# Antibody mutations against ribosomal protein bS6

A helical glutamate, with a lysine and an arginine close by, marks this site on small ribosomal subunit protein bS6 from Myxococcia. The binder is an antibody Fv. Every structure and binding verdict here is computed, and none is measured.

Target sequence, possibly a single domain: MNLREYETLYILKPDLPDDQVAKLNERLTGVLGREGARILRLDVWGRKKLAYEVRKNPKGLYVHLSYLSQPQVVAEFERNLRVIESVIKYQTIRIADNVDVEERLRRQEAEDRLRAAEEARRAAEGPKVTESISETSEDNPREARSQKTSDSEAGEGRKDEAEFEGRKED

Starting antibody: VH: QVQLKESGPGLVAPSQSLSITCTVSGFSLTGYGVSWIRQPPGKGLEWLGVIWTLGKTKYNSAFLSRLSISKDNSKSQVFLKMNSLQTDDTAIYYCVRDDYFTLDVWGAGTTVTVSS VL: DVLMTQTPLSLPVSLGDQASISCRSSQSLLDYNGISLLEWYLQKPGQSPQLLIYKASNRASGVPDRFSGSGSGTDFTLKINRVEAEDLGLYYCFQNLRSPYTFGGGTKLEIK

Predicted structure:
Amino acid sequence: MNLREYETLYILKPDLPDDQVAKLNERLTGVLGREGARILRLDVWGRKKLAYEVRKNPKGLYVHLSYLSQPQVVAEFERNLRVIESVIKYQTIRIADNVDVEERLRRQEAEDRLRAAEEARRAAEGPKVTESISETSEDNPREARSQKTSDSEAGEGRKDEAEFEGRKED
Amino acid sequence: QVQLKESGPGLVAPSQSLSITCTVSGFSLTGYGVSWIRQPPGKGLEWLGVIWTLGKTKYNSAFLSRLSISKDNSKSQVFLKMNSLQTDDTAIYYCVRDDYFTLDVWGAGTTVTVSS
Amino acid sequence: DVLMTQTPLSLPVSLGDQASISCRSSQSLLDYNGISLLEWYLQKPGQSPQLLIYKASNRASGVPDRFSGSGSGTDFTLKINRVEAEDLGLYYCFQNLRSPYTFGGGTKLEIK
């Protein structure tokens, strides 16, 4: 099965209560799941200052979502983001084409297990070992080379899609 | 056709654990959450908790210490486990499709009686 | 916790009557976008509950138009314009704004 890998960053109003953030993330992951996407990871990055105000908000709550889907699913997902008032900004990039879904999912599972094991080691060891580290704070964004736009589909919005797919709600 | 079906033990002794399996069909657990709700005899409905599409759970704080919800997407099954049962845990237990903001499709329920 | 108070507890009617059931919440049910997260359910005798109304006033698919929901914030009403035999049973309101999500105590719609 051939899907593409996408990442969507969306920014929420900073005063949205945590329970409502969780419900919104469930709504959005539900949209993707019902359209046949496979979600790799959802991360709430936290509330951050914006480089400029967006809809009069100097801060925003950042959520990062990585998934595998057909391109038309992205259009439907972004349509859902556009109509949600508490979503103040979003951007999607295409990370890869022609992805082997089962292999990519196995790789994600392996990464998740490694992350969980590392967190468990840190919790168990505490700071009792070694001072050998003046490890710099490295940040993960050094992977930024994949900032190329999702192409995407130039002119896509008008090719629509899926108003029929979204009908399940009623 | 969307369906949820609960399968539980029927009778459980006090202080023991309850395990109920909800088997779903007609929809994917990657697209919908599932809530658990119970109804004691002659009483109203009580929300117990939910499991969301990515496996995150939320519990009613009254049950937080003894309730666990998990799922297996590939088997289309959701599991409820509740420890330390007492007689007032006697109820019909429902699993319910949760399309965030609505509990739109309910199982038929399974009766659990806690009695010595 | 959000307390949901339904009145009346029991509502005896004749077929064809209008019926009105009240639900009051101890806190506002308006979400961040101004939508009231209040639902109504009917549990017919011997059956599991079924969704009638969501977001205070929207009828679920297949629900007859003799059912209508109204209200906002803390005060909500379910109306049934012409009660039919299949409308008899227990009615519950439900809030899903704040965990733990909570039901009202129920109103029994029954024949006089």

Numbering is sequential along each chain. H: and L: mark the heavy and light chains, and target residues have no prefix. Each step mutates the parent, the best design so far.

## Step 1: L:D31->E + L:N33->K

Q: In CDR-L1, L:D31 grazes Q20 and L:N33 rests against E85. What do a longer acid and a lysine do?

A: Computed binding drops sharply, and the parent stays. No reliable pose emerges. Lysine might be repelled by the target's K13, but neither mutation is tested alone.

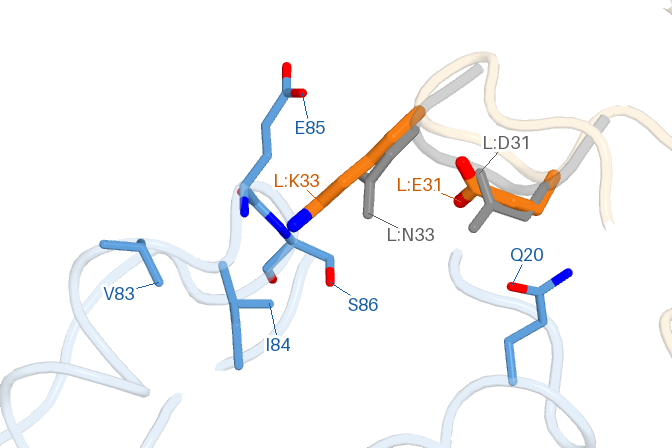
L:D31->E + L:N33->K near Q20 and E85, overlaid on the parent's pose, with old side chains gray, new ones orange and target residues blue. These views use one predicted model apiece and draw its polar contacts as dashes; the discussion ignores those that don't recur across predictions.

## Step 2: H:L54->P

Q: H:L54 in CDR-H2 lies against T29 and I39. How does proline fare here?

A: It is predicted to be strongly deleterious and is dropped. The complex cannot be placed with confidence, perhaps because proline's rigid backbone distorts the loop.

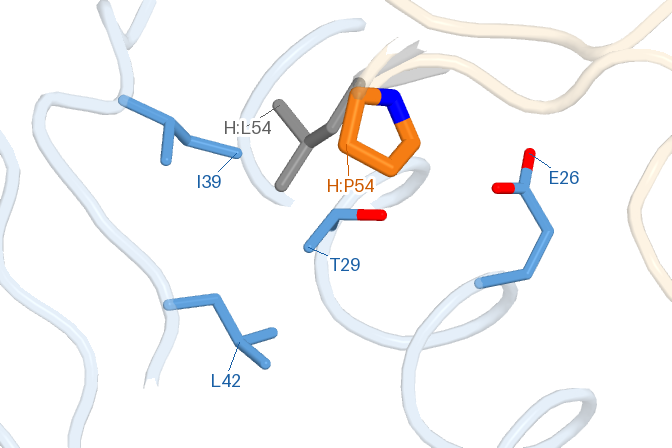
H:L54->P near T29, I39 and L42, overlaid on the parent's pose.

## Step 3: H:W52->Y + L:L97->I

Q: H:W52 presses on E26, while L:L97 in CDR-L3 skims D19 and Q20. What follows from two conservative swaps?

A: Computed binding goes up, giving a new parent. H:Y52 still meets E26, and L:I97 also brushes K23. The pose shifts, bringing H:F101 against K23 and giving L:Y32 a backbone hydrogen bond with Q20. Better seating may explain the gain, which belongs to the pair.

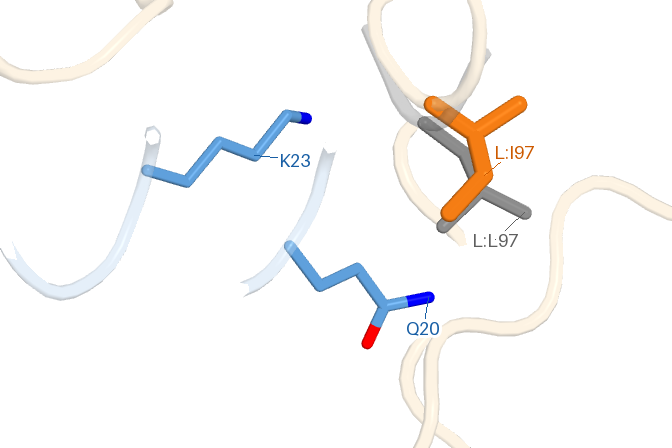
L:L97->I beside Q20 and K23.

## Step 4: H:G31->L + L:R98->G

Q: H:G31 in CDR-H1 makes a backbone hydrogen bond with R34, and L:R98 just reaches D19. What if one gains a side chain and the other loses one?

A: The variant is predicted to bind far worse and is discarded. No dependable pose results. Leucine may crowd the helix, or the new glycine may loosen CDR-L3.

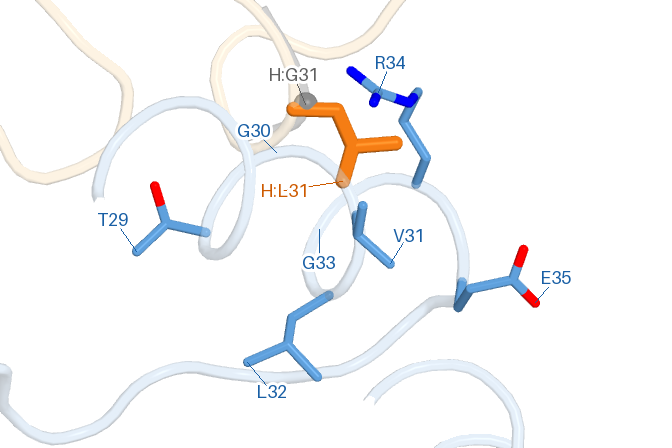
H:G31->L near G30, G33 and R34, overlaid on the parent's pose.

## Step 5: H:K58->R + L:Y32->G

Q: H:K58 forms a salt bridge with D19. L:Y32 covers K13, D15 and L16 and hydrogen-bonds with D15 and Q20. How do arginine and glycine compare?

A: The predicted effect is strongly negative, so the parent stands. The pose is uncertain. Arginine keeps the charge, making the lost tyrosine ring the likelier, though unproven, cause.

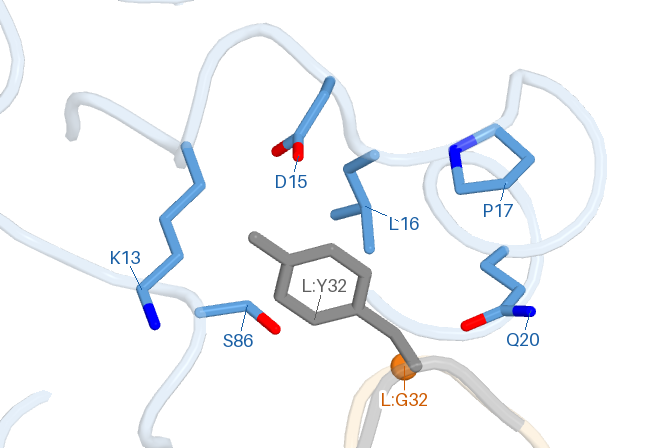
L:Y32->G near K13, D15 and L16, overlaid on the parent's pose.

## Step 6: H:T30->F + H:F101->E

Q: H:T30 lightly touches T29 and G33, and H:F101 in CDR-H3 leans on K23. What do a ring and an acid bring?

A: The pair is predicted to be beneficial and is carried forward. In a shifted pose, H:F30 lies against R38, H:E101 grazes R27, and H:Y100 gains contact with E26. Aromatic rings and acids both suit arginine, so either mutation could be responsible.

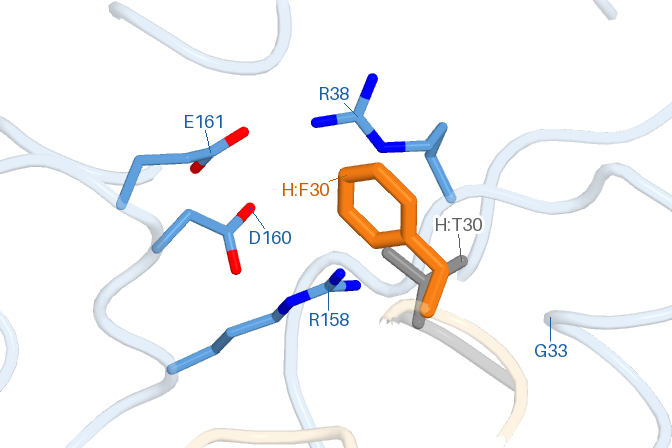
H:T30->F near G33 and R38, with the old binder overlaid on the new pose.

## Step 7: H:Y32->E

Q: H:Y32 rests on R34. How does an opposite charge compare with a ring?

A: The swap is predicted to be neutral and is not kept. H:E32 forms a salt bridge with R34, which probably just offsets the lost packing.

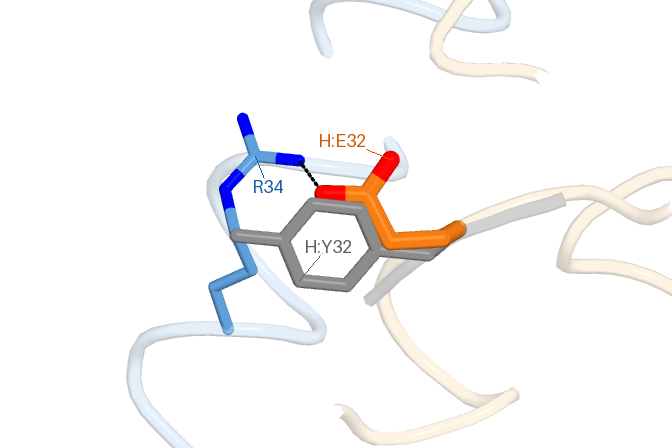
H:Y32->E beside R34.

## Step 8: H:Y100->G

Q: H:Y100 sits against E26 and R27. What happens without its side chain?

A: The variant is predicted to bind better and becomes the parent. H:G100 only skims K23 and E26. L:N33 gains packing on E85 and a hydrogen bond to S86, while L:Y32 loses contact with P17. Removing bulk may let neighboring loops settle more closely.

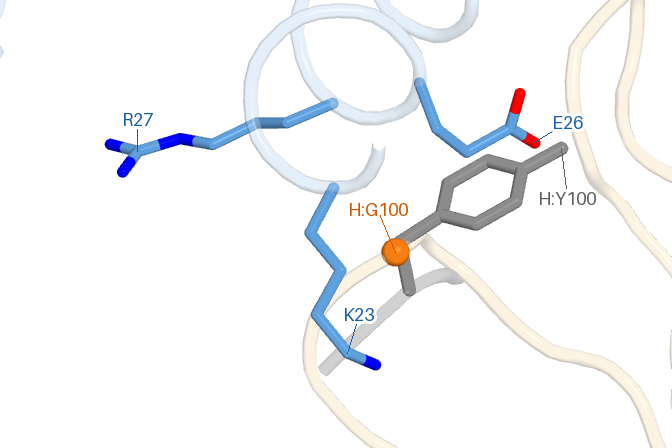
H:Y100->G beside K23, E26 and R27.

## Step 9: L:N33->D

Q: L:N33 now hydrogen-bonds with K13 and S86 and touches E85. Does a negative charge matter?

A: Computed binding holds level, and the parent stays. L:D33 forms a salt bridge with K13 and keeps the other contacts. Repulsion from E85 may cancel the benefit.

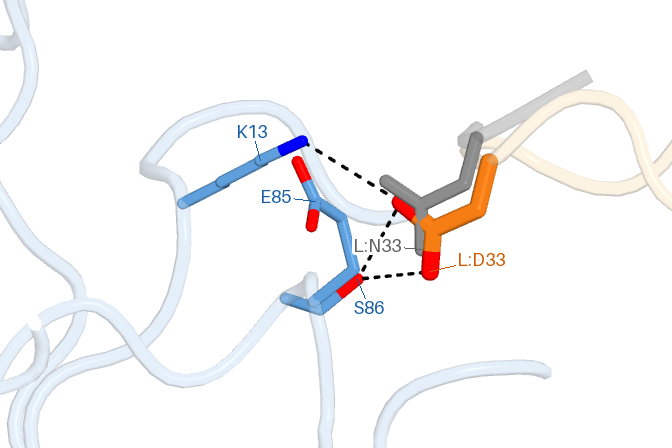
L:N33->D among K13, E85 and S86.

## Step 10: H:T53->Y

Q: H:T53 nestles against E26, hydrogen-bonding to it through backbone and side chain, and also bonds to T29. What does a larger hydroxyl-bearing residue do?

A: Computed binding goes down steeply, so threonine remains. H:Y53 keeps the backbone bond and spreads over T29, G33 and I39, but both side-chain bonds vanish. The pose moves: L:I97 takes over from L:Y32 in bonding with Q20, and H:F30 leaves R38. Tyrosine seems too long to place its hydroxyl where threonine does.

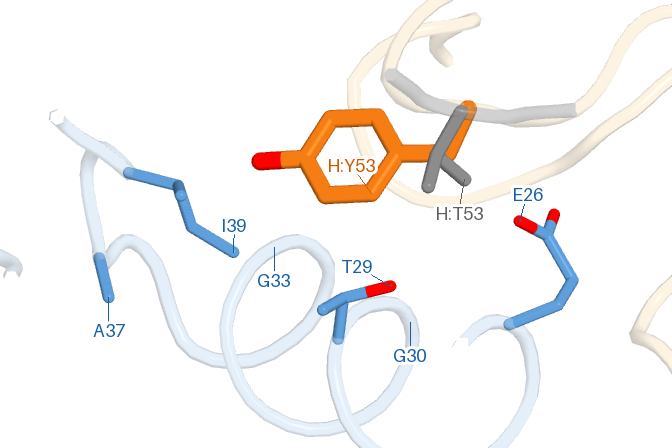
H:T53->Y near E26, T29 and I39, with the old binder overlaid on the new pose.

## Step 11: H:G100->N

Q: H:G100 has only glancing contact with K23 and E26. How does a small polar side chain fare?

A: The predicted effect is negligible, and glycine stays. H:N100 hydrogen-bonds to the K23 backbone, and L:Y32 regains P17. However, the shifted pose loses the bond from H:G33 to E26 and the salt bridges from H:K58 to D19 and H:E101 to R27. Gains and losses apparently balance.

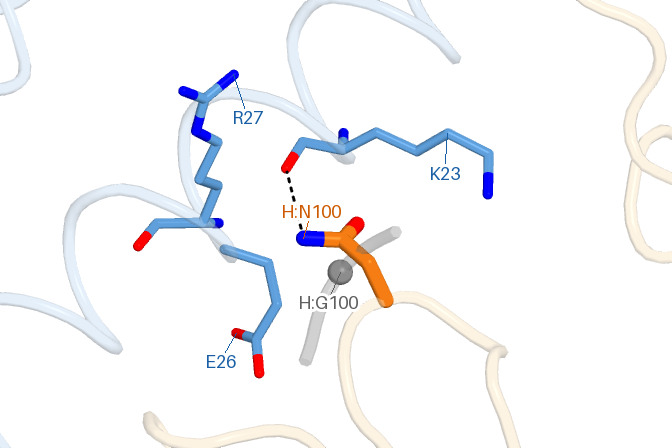
H:G100->N beside K23, E26 and R27.

## Step 12: H:Y52->N + L:N96->W

Q: H:Y52 lies on E26, and L:N96 brushes K23. What if the first shrinks and the second grows?

A: The pair is predicted to be severely deleterious and is set aside. No trustworthy pose appears. Lost aromatic packing or crowding near K23 could each explain it.

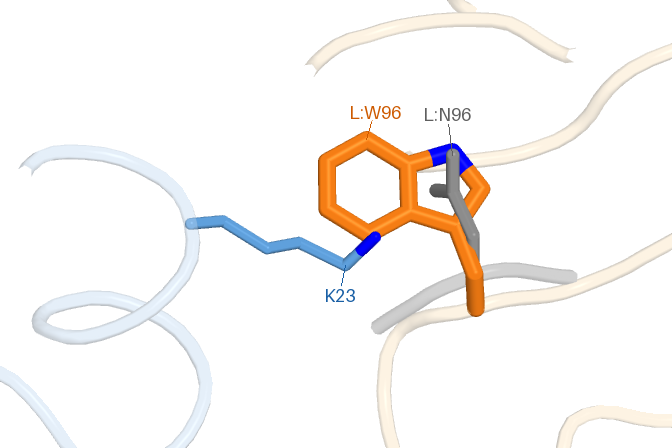
L:N96->W near K23, overlaid on the parent's pose.

## Step 13: L:N96->D + L:Y101->N

Q: L:N96 grazes K23, while L:Y101 presses against it. How do an acid and an amide serve this lysine?

A: Computed binding is essentially unchanged, as is the parent. L:D96 forms a salt bridge with K23, but L:N101 makes no lasting contact. As the pose shifts, H:G100 and L:L37 engage K23, and H:G33 loses its bond to E26. This looks like an even trade.

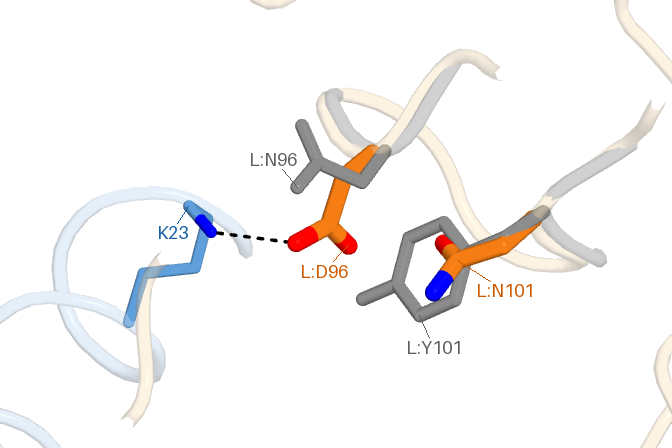
L:N96->D + L:Y101->N near K23, with the old binder overlaid on the new pose.

## Step 14: H:L54->V

Q: H:L54 now contacts T29, I39 and L42. What does a shorter hydrophobic residue change?

A: It is predicted to bind about as well, and leucine is retained. H:V54 keeps T29 and I39 but misses L42, and the pose shifts L:N33 off E85 and S86. Unlike proline, valine probably preserves the loop's shape.

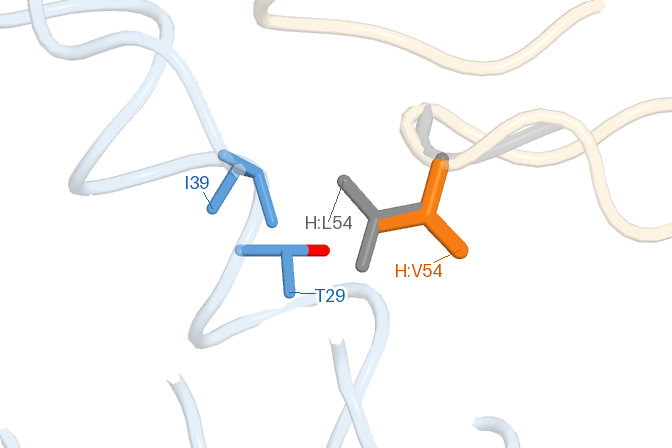
H:L54->V beside T29 and I39, with the old binder overlaid on the new pose.

## The overall best design

The step 8 design carries H:T30->F + H:W52->Y + H:Y100->G + H:F101->E + L:L97->I. It is predicted to bind far better than the start, with a confidently modelled interface.

Final antibody: VH: QVQLKESGPGLVAPSQSLSITCTVSGFSLFGYGVSWIRQPPGKGLEWLGVIYTLGKTKYNSAFLSRLSISKDNSKSQVFLKMNSLQTDDTAIYYCVRDDGETLDVWGAGTTVTVSS VL: DVLMTQTPLSLPVSLGDQASISCRSSQSLLDYNGISLLEWYLQKPGQSPQLLIYKASNRASGVPDRFSGSGSGTDFTLKINRVEAEDLGLYYCFQNIRSPYTFGGGTKLEIK

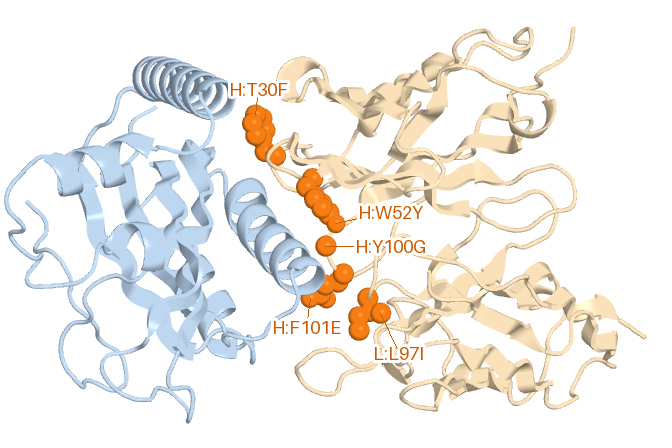
The final complex, with the target pale blue, the binder pale orange and side chains that differ from the start as orange spheres.

## What this target wants

The predictions favor a close fit around E26, with the H:G33 backbone, an aromatic at H:52 and threonine at H:53. H:54 suits leucine or valine against I39, while H:100 suits glycine or asparagine.

Around this center, H:F30 meets R38, H:G31 bonds with R34, and H:32 accepts tyrosine or glutamate. H:K58 pairs with D19, H:E101 pairs with R27, and L:Y101 lies on K23. L:Y32 covers K13, D15 and L16, beside asparagine or aspartate at L:33.

The predictions disfavor tyrosine at H:53 or H:100 and proline at H:54. Bulk at H:31 or L:96, lysine at L:33, and ring removal at H:52 or L:32 are also suspect, though tested only in pairs. An added salt bridge alone need not improve computed binding.